Phospholipase C gamma 2 presents a mixed chemical problem: a binder must cover hydrophobic side chains spread over strands, helices and loops while accommodating the charged groups beside them.

Target sequence: MSTTVNVDSLAEYEKSQIKRALELGTVMTVFSFRKSTPERRTVQVIMETRQVAWSKTADKIEGFLDIMEIKEIRPGKNSKDFERAKAVRQKEDCCFTILYGTQFVLSTLSLAVG

Starting design, an 89-residue helical minibinder: SEEEFDYEEFFDLLEAQVDEWERRVRGSSSAARAAARIARFLVRLIRAIFREYPEERRREGGEDEDEERLRRVWREYFRFLRRRRRRRR

Computed backbone of the complex, before any changes:
């Protein structure tokens, strides 16, 4: 019996593929206004602790953010992290910034895919 | 009441923003398309977690001062976004 793909089935497949990729980790370029050069990091979502984590190697996590503390996901190169000269060549449509933290201390994680 | 203000309408606007981004990059590189898809997943994930949060707060009778501040910040940000949309021609 063949079934036609519907919107719900396609959405669930797409969700499963993105979920798998983020759980395994996706290598991205991290830009920081505090560092002179952008760095490659594995970015992953840890569902058990509700965190986004980034690491240089699979067994050494360098930083985390709490998903509940995310305040904005900003498309493009719209953060201070992208103002250094090495960010000039990075295409804007591959970039986004996660703004996170408390009302007293806000931080950014600025990323480029690819 | 202001029940629509803070979460469902705010997340509708965020999802619309990411949907527009995905549309713009449809003919672009695989990296650009992946970036938009990742952002979309994160917005939907945050929204799902936020929907659970009012339920858990009610169940626990818990501390919600930081939550109330967060709701207030997002309500103000949402009002700013609505005013900006209305002023676009």
């Amino acid at each position: 019996m063949s079934t036609t793909v519907n919107v719900d089935s396609l959405a669930e497949y797409e969700k499963s593929q993105i979920k798998r990729a983020l759980e395994l980790g996706t290598v991205m370029t991290v830009f920081s206004f505090r560092k002179s050069t952008p760095e490659r990091r594995t970015v992953q979502v840890i569902m058990e602790t509700r965190q986004v984590a980034w690491s240089k190697t699979a067994d050494k996590i360098e930083g985390f953010l709490d998903i509940m503390e995310i305040k904005e996901i900003r498309p493009g190169k719209n953060s201070k992290d992208f103002e250094r000269a090495k960010a000039v060549r990075q295409k804007e449509d591959c970039c986004f910034t996660i703004l996170y933290g408390t009302q007293f201390v806000l931080s950014t994680l600025s990323l480029a895919v690819g | 009441s202001e029940e629509e203000f803070d979460y469902e309408e705010f997340f509708d606007l965020l999802e619309a923003q990411v949907d527009e981004w995905e549309r713009r990059v449809r003919g672009s590189s695989s990296a650009a398309r992946a970036a938009a898809r990742i952002a979309r997943f994160l917005v939907r994930l945050i929204r799902a977690i936020f929907r659970e949060y009012p339920e858990e707060r009610r169940r626990e009778g818990g501390e919600d001062e930081d939550e109330e501040r967060l709701r207030r910040v997002w309500r103000e940000y949402f009002r700013f976004l609505r005013r900006r949309r209305r002023r676009r021609r």

All structures and outcomes here are computed, so experiments might tell a different story. Each candidate is made from, and compared with, the best design so far, called the template. Substitutions are always in the binder and carry forward only when a candidate becomes the template.

Problem: How do Leu42Val and Ile49Val affect the bound state?

Solution: It is predicted to be greatly destabilised. In the template's second helix, Leu42 touches target Ile73, while Ile49 meets target Arg50, Ile67 and Met68. Shorter valines may fail to reach these partners, though the candidate has no reliable pose to confirm this.

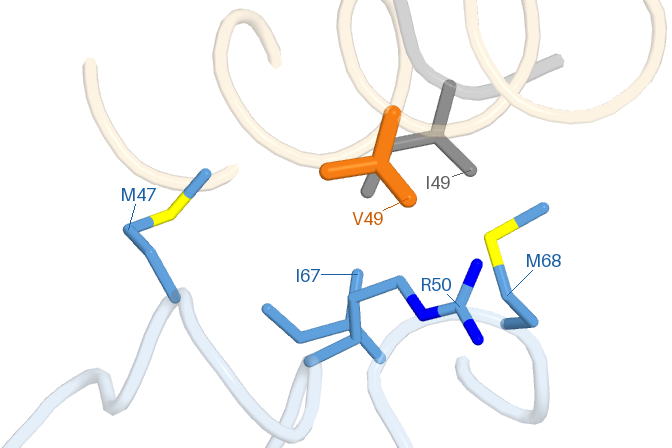
Ile49Val, with the old side chain gray, the new one orange, and target Met47, Arg50, Ile67 and Met68 blue. The close-ups each come from a single predicted structure, whose polar contacts are dashed; the text follows the consensus of the predictions, so the two can differ.

Problem: Does the candidate with Trp21Tyr and Ala32Phe bind less well than the template?

Solution: Yes, far less well, by prediction. Trp21, in the first helix, covers target Pro75, Cys95 and Phe96, and Ala32, in the second, sits against target Asp93. No dependable pose emerges. Tyrosine may cover too little, or phenylalanine may crowd the aspartate.

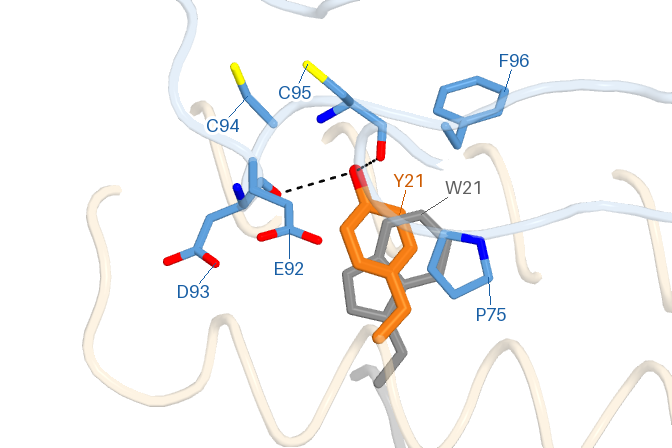
Trp21Tyr beside target Pro75, Asp93, Cys95 and Phe96.

Problem: With Phe41Val and Ile46Leu, would the binder hold on more firmly?

Solution: No, less firmly, in the model. At position 41 of the second helix, valine keeps target Ile18 and Leu22 but loses the ring's contact with target Lys19. Leu46 retains target Ile70 and adds Ile67 as the pose shifts. Reduced coverage of the target helix may outweigh that gain.

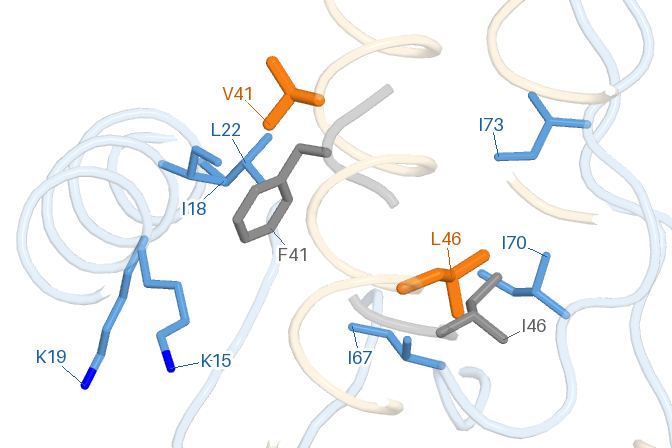
Phe41Val and Ile46Leu with target Ile18, Lys19, Leu22, Ile67 and Ile70.

Problem: What do Phe10His and Leu42Ala do to the bound state?

Solution: They sharply destabilise the modelled complex, leaving its geometry uncertain. Phe10, in the first helix, only grazes target Lys71, whereas Leu42 rests on target Ile73. Removing most of that leucine seems the likelier cause, although neither substitution is tested alone.

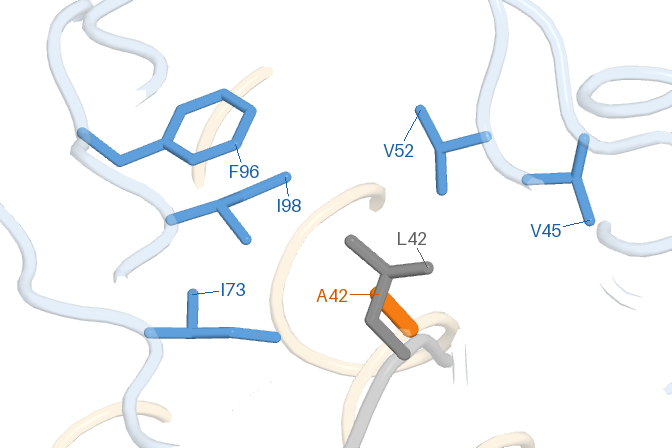
Leu42Ala among target Val45, Val52, Ile73, Phe96 and Ile98.

Problem: Is binding weaker with Val25Tyr and Ala32Met?

Solution: Yes, predicted binding is much weaker. Val25 and Ala32 approach target Asp93 from the first and second helices. The candidate cannot be placed reliably, but both replacements are bulkier, suggesting limited room around this aspartate.

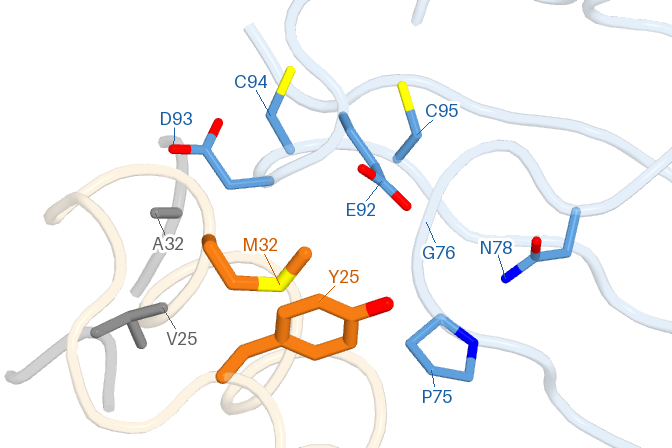
Val25Tyr and Ala32Met around target Pro75, Glu92, Asp93 and Cys94.

Problem: Would Ser28Pro and Ala31Val give a firmer hold?

Solution: No, a looser one is expected. Ser28, in a loop, hydrogen-bonds to target Asp93; proline has no donor and loses the contact. Val31, early in the second helix, keeps target Val113 and adds Cys94, apparently without compensating.

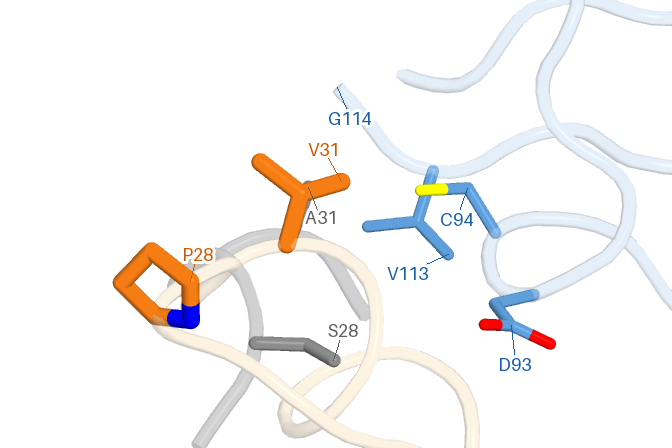
Ser28Pro and Ala31Val near target Asp93, Cys94 and Val113.

Problem: How does the bound state respond to Ala35Leu and Ile38Met?

Solution: It is strongly destabilised in the prediction, with no trustworthy pose. On the template's second helix, Ala35 fits against target Cys94, Phe96 and Val113, and Ile38 against target Leu22, Met28 and Phe96. Leucine may overfill the first space, while flexible methionine may suit the second poorly.

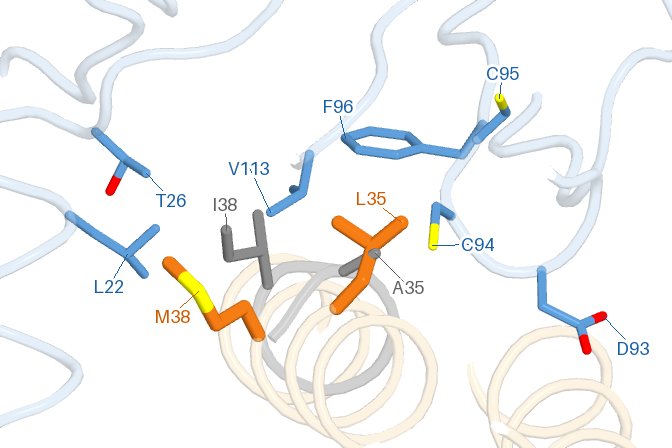
Ala35Leu and Ile38Met with target Leu22, Cys94, Phe96 and Val113.

Problem: Does the candidate carrying Trp21Leu and Arg69Ser bind less well?

Solution: Yes, computed binding declines. Leu21 keeps target Pro75 but loses Cys95 and Phe96, and the binder shifts, bringing its first helix onto target Lys71 and Glu72. Position 69, in the third helix, has no lasting contact before or after, so losing tryptophan's broad ring is the more plausible cause.

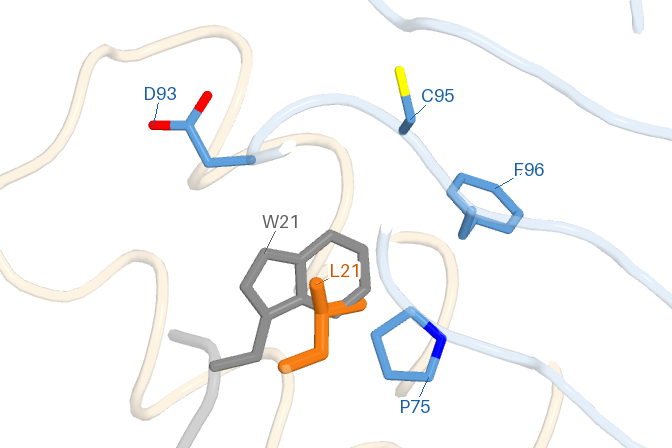
Trp21Leu beside target Pro75, Cys95 and Phe96.

Problem: Would the binder grip more tightly with Ala35Ile and Phe41Gln?

Solution: No, less tightly, according to the model, and its placement becomes uncertain. Branched isoleucine may crowd the space alanine occupies by target Phe96. Polar glutamine is probably a poor replacement for a ring lying along target Ile18, Lys19 and Leu22.

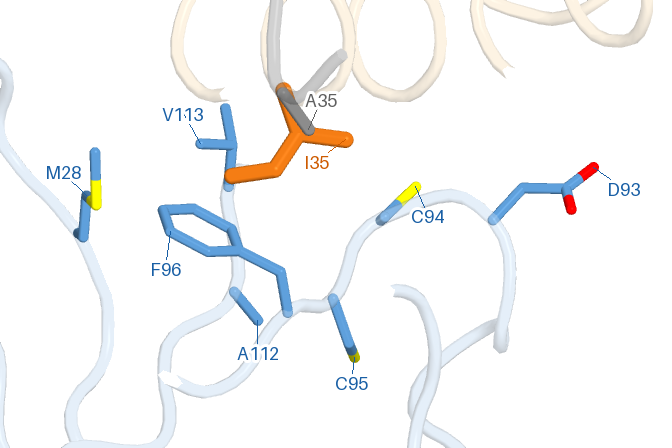
Ala35Ile near target Cys94, Phe96 and Val113.

Problem: What is the impact of Ala35Tyr and Ile38Val on the bound state?

Solution: A large destabilisation is predicted, without a credible pose. Both original residues touch target Phe96; one now grows while the other shrinks. Leucine, isoleucine and tyrosine at position 35 all accompany losses, suggesting that the helix needs a small residue here to lie close.

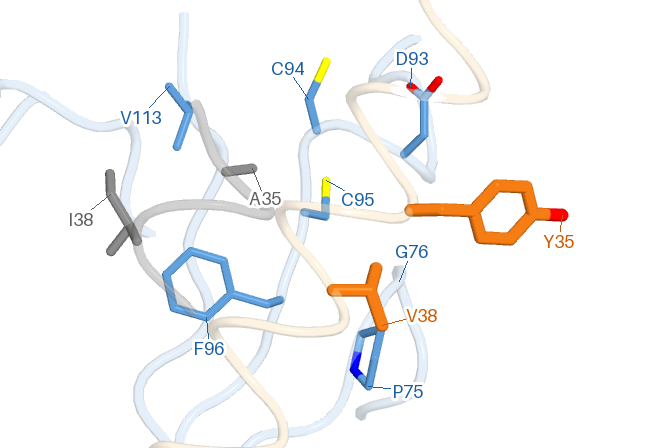
Ala35Tyr and Ile38Val, laid onto the template's pose, with target Cys94, Phe96 and Val113.

Problem: Do Ala31Val and Leu45Ile weaken binding?

Solution: Yes, modelled binding is weaker. Along the second helix, Ala31 touches target Val113, and Leu45 touches target Met47 and Ile67. Both replacements branch near the backbone, which helices tolerate less well, but with no reliable pose the cause stays open.

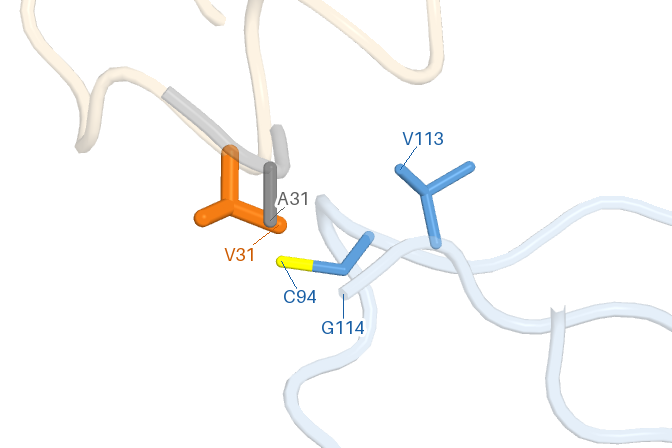
Ala31Val beside target Cys94, Val113 and Gly114.

Problem: Given Ile46Leu and Glu52Leu, would the binder hold more firmly?

Solution: No, less firmly, by prediction. Leu46 again adds target Ile67 to Ile70 in a shifted pose. Further along the helix, Glu52 forms a salt bridge with target Arg50, whereas Leu52 finds no stable partner. The missing charge pair may explain the decline.

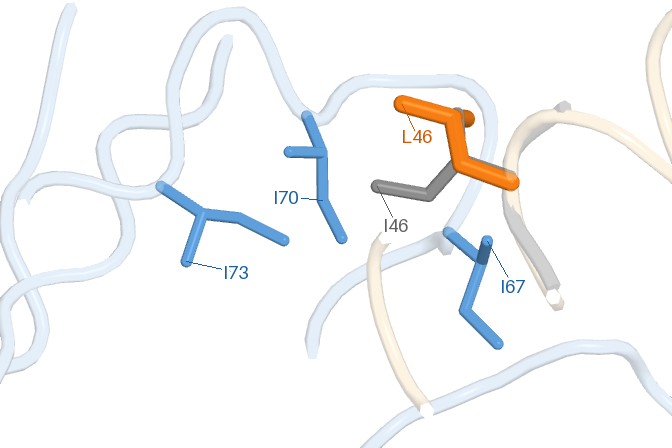
Ile46Leu with target Ile67, Ile70 and Ile73.

Problem: How do Ile46Phe and Trp74Arg affect the bound state?

Solution: It is predicted to be stabilised, and this candidate becomes the template. Phe46 spans target Ile67 as well as Ile70, and binder Phe41 picks up target Lys15. In the third helix, Arg74 gives up tryptophan's contact with target Lys71. Wider hydrophobic coverage may help, as may a water-friendly arginine, but their effects cannot be separated.

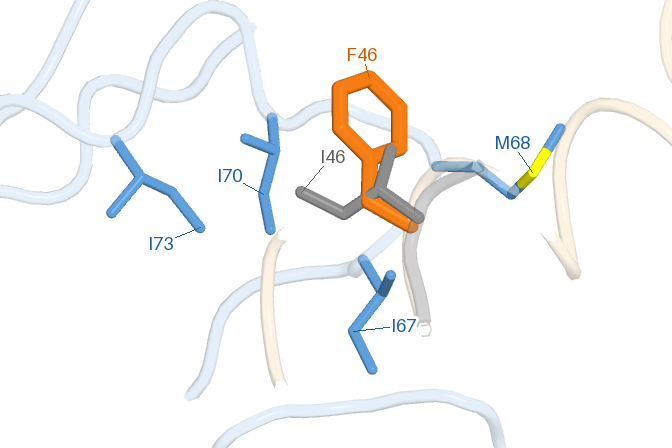
Ile46Phe with target Ile67, Met68, Ile70 and Ile73.

Problem: Does the candidate with Leu42Met and Tyr77Leu bind less well than this template?

Solution: Yes, far less well in the model. Met42 lies on target Phe96, where leucine meets target Ile73. The binder shifts, so Phe41 loses target Lys19 and Leu22, and Leu45 loses target Met47. Position 77, in the third helix, makes no persistent contact either way, which points to leucine's shape mattering at 42.

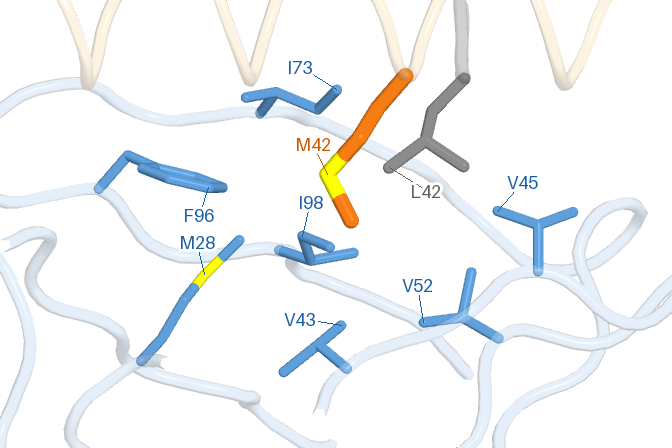
Leu42Met among target Met28, Val45, Ile73, Phe96 and Ile98.

Problem: Would Ile49Leu and Leu81Ala give a firmer hold?

Solution: Yes, a firmer one is expected, and both enter the template. Leu49 keeps target Arg50 and Ile67 but releases Met68, while position 81, in the third helix, has no regular partner before or after. In the shifted pose, Phe41 leaves target Lys15, Glu60 forms a salt bridge with target Lys71, and Glu65 meets target Gln103. The benefit may therefore be indirect.

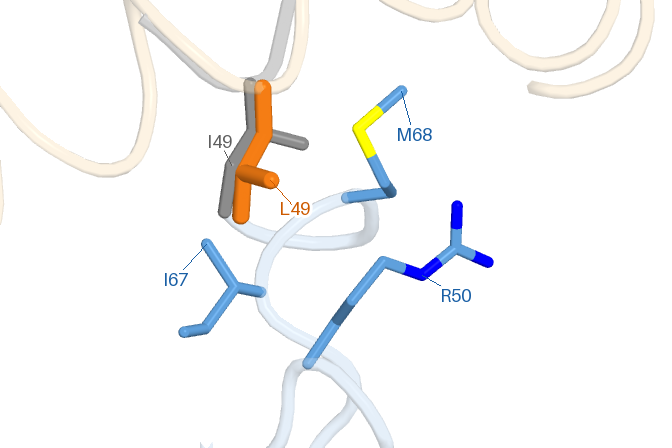
Ile49Leu beside target Arg50, Ile67 and Met68.

Problem: What do Glu76Asp and Arg79Glu do to the bound state?

Solution: They destabilise the computed complex. In the third helix, Glu76 only brushes target Glu72, whereas Asp76 meets target Thr102 and Gln103; position 79 stays unengaged. The binder moves, trading Glu60's salt bridge to target Lys71 for one between Arg69 and target Asp66. These mixed changes do not clearly explain the result.

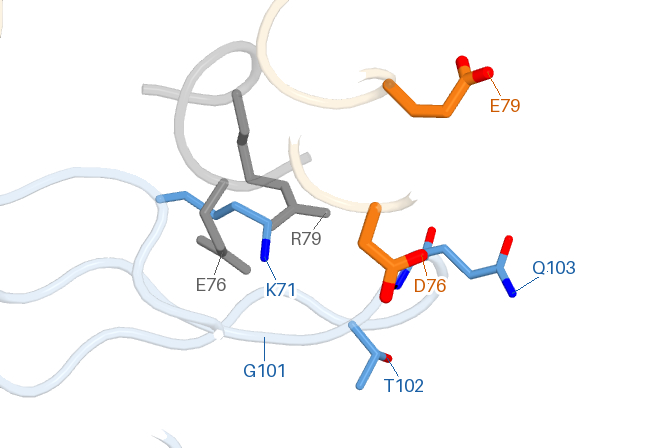
Glu76Asp and Arg79Glu, with the old binder laid onto the new pose, near target Lys71, Thr102 and Gln103.

Problem: Is binding weaker with Ile38Val and Glu60Lys?

Solution: Yes, predicted binding is weaker. Val38 retains target Leu22, Met28 and Phe96 but loses Ile18, and binder Leu42 loses a contact the current template makes with target Phe96. The charge reversal at loop position 60 swaps target Lys71 for Asp66 and Glu69. Since salt bridging survives, thinner hydrophobic packing may be responsible.

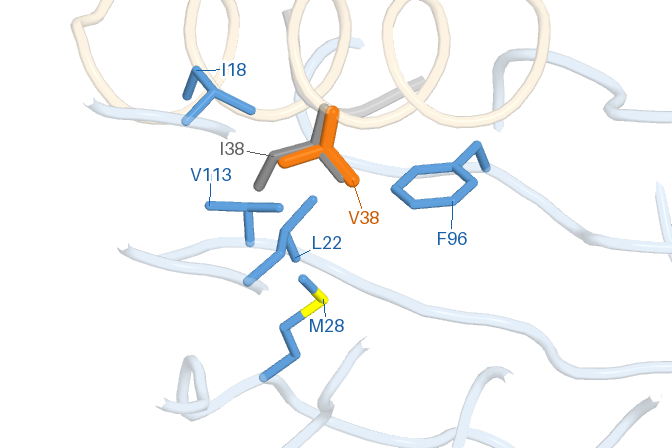
Ile38Val among target Ile18, Leu22, Met28 and Phe96.

Problem: Would the binder grip more tightly with Leu45Met and Tyr53Glu?

Solution: No, much less tightly, by prediction. Met45 adds target Val45 to Met47 and Ile67. Late in the second helix, Glu53 loses tyrosine's contact with target Arg50 despite its complementary charge. The pose shifts, and both Ile38 and Leu42 leave target Phe96, suggesting disturbed packing at the centre.

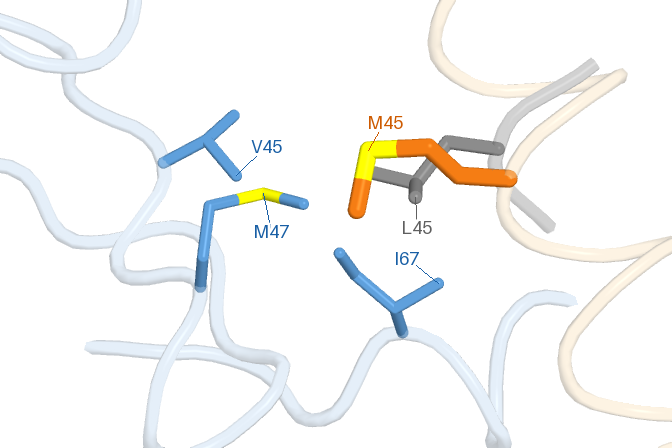
Leu45Met beside target Val45, Met47 and Ile67.

Problem: How does the bound state respond to Phe46Ala and Tyr77Leu?

Solution: It is stabilised in the prediction, and both substitutions are kept. Phe46 covers target Ile67, Met68 and Ile70, whereas alanine scarcely reaches Ile67. Leu77, unlike tyrosine, rests against target Lys71. As the binder resettles, Trp21 loses target Asp93 and Cys95, but Ser28, Ala31 and Ala35 regain target Asp93, Val113 and Phe96, respectively. Tyr77Leu also appears in an earlier loss, so any benefit from it probably depends on its surroundings.

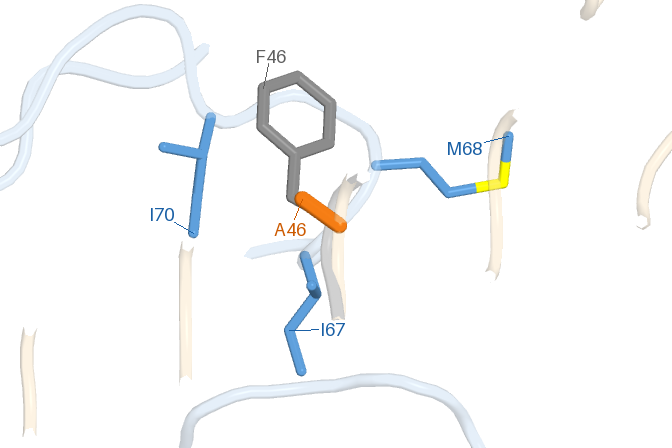
Phe46Ala with target Ile67, Met68 and Ile70.

This last candidate is the best overall, with a confidently modelled interface and far better predicted binding than the start. Relative to the starting design, it carries Ile46Ala, Ile49Leu, Trp74Arg, Tyr77Leu and Leu81Ala.

Final sequence: SEEEFDYEEFFDLLEAQVDEWERRVRGSSSAARAAARIARFLVRLARALFREYPEERRREGGEDEDEERLRRVRRELFRFARRRRRRRR

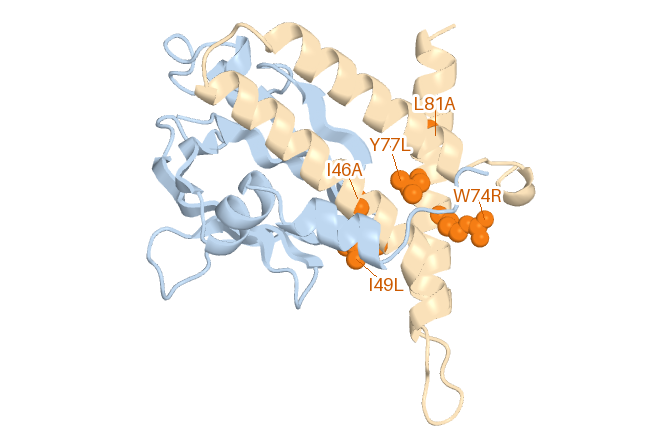
The final complex, with the target pale blue, the binder pale orange and the side chains that differ from the start as orange spheres.

Because substitutions come in pairs, preferences at single positions are inferences. The predictions favor a closely fitted hydrophobic face on the second helix: aromatic Phe41 and branched Ile38 against target Ile18 and Leu22, Leu42 against target Ile73, Leu45 against target Met47 and Ile67, and Leu49 against target Arg50, Ile67 and Met68. Position 46 is more permissive, since both phenylalanine and alanine appear in improved candidates.

Around target Asp93, Cys94, Phe96 and Val113, they favor small alanines at binder positions 31, 32 and 35, a hydrogen-bond donor at 28 and tryptophan's broad ring at 21. The final model's third helix adds complementary charges, pairing Arg69 with target Asp66 and Glu76 with target Lys71, while Leu77 and Phe80 lie against that lysine. The changes to avoid, by these predictions, are adding bulk at 25, 31, 32 or 35, shrinking the rings at 21 or 41, removing the polar groups at 28 or 52, and shortening or reshaping the side chains at 38, 42 and 45.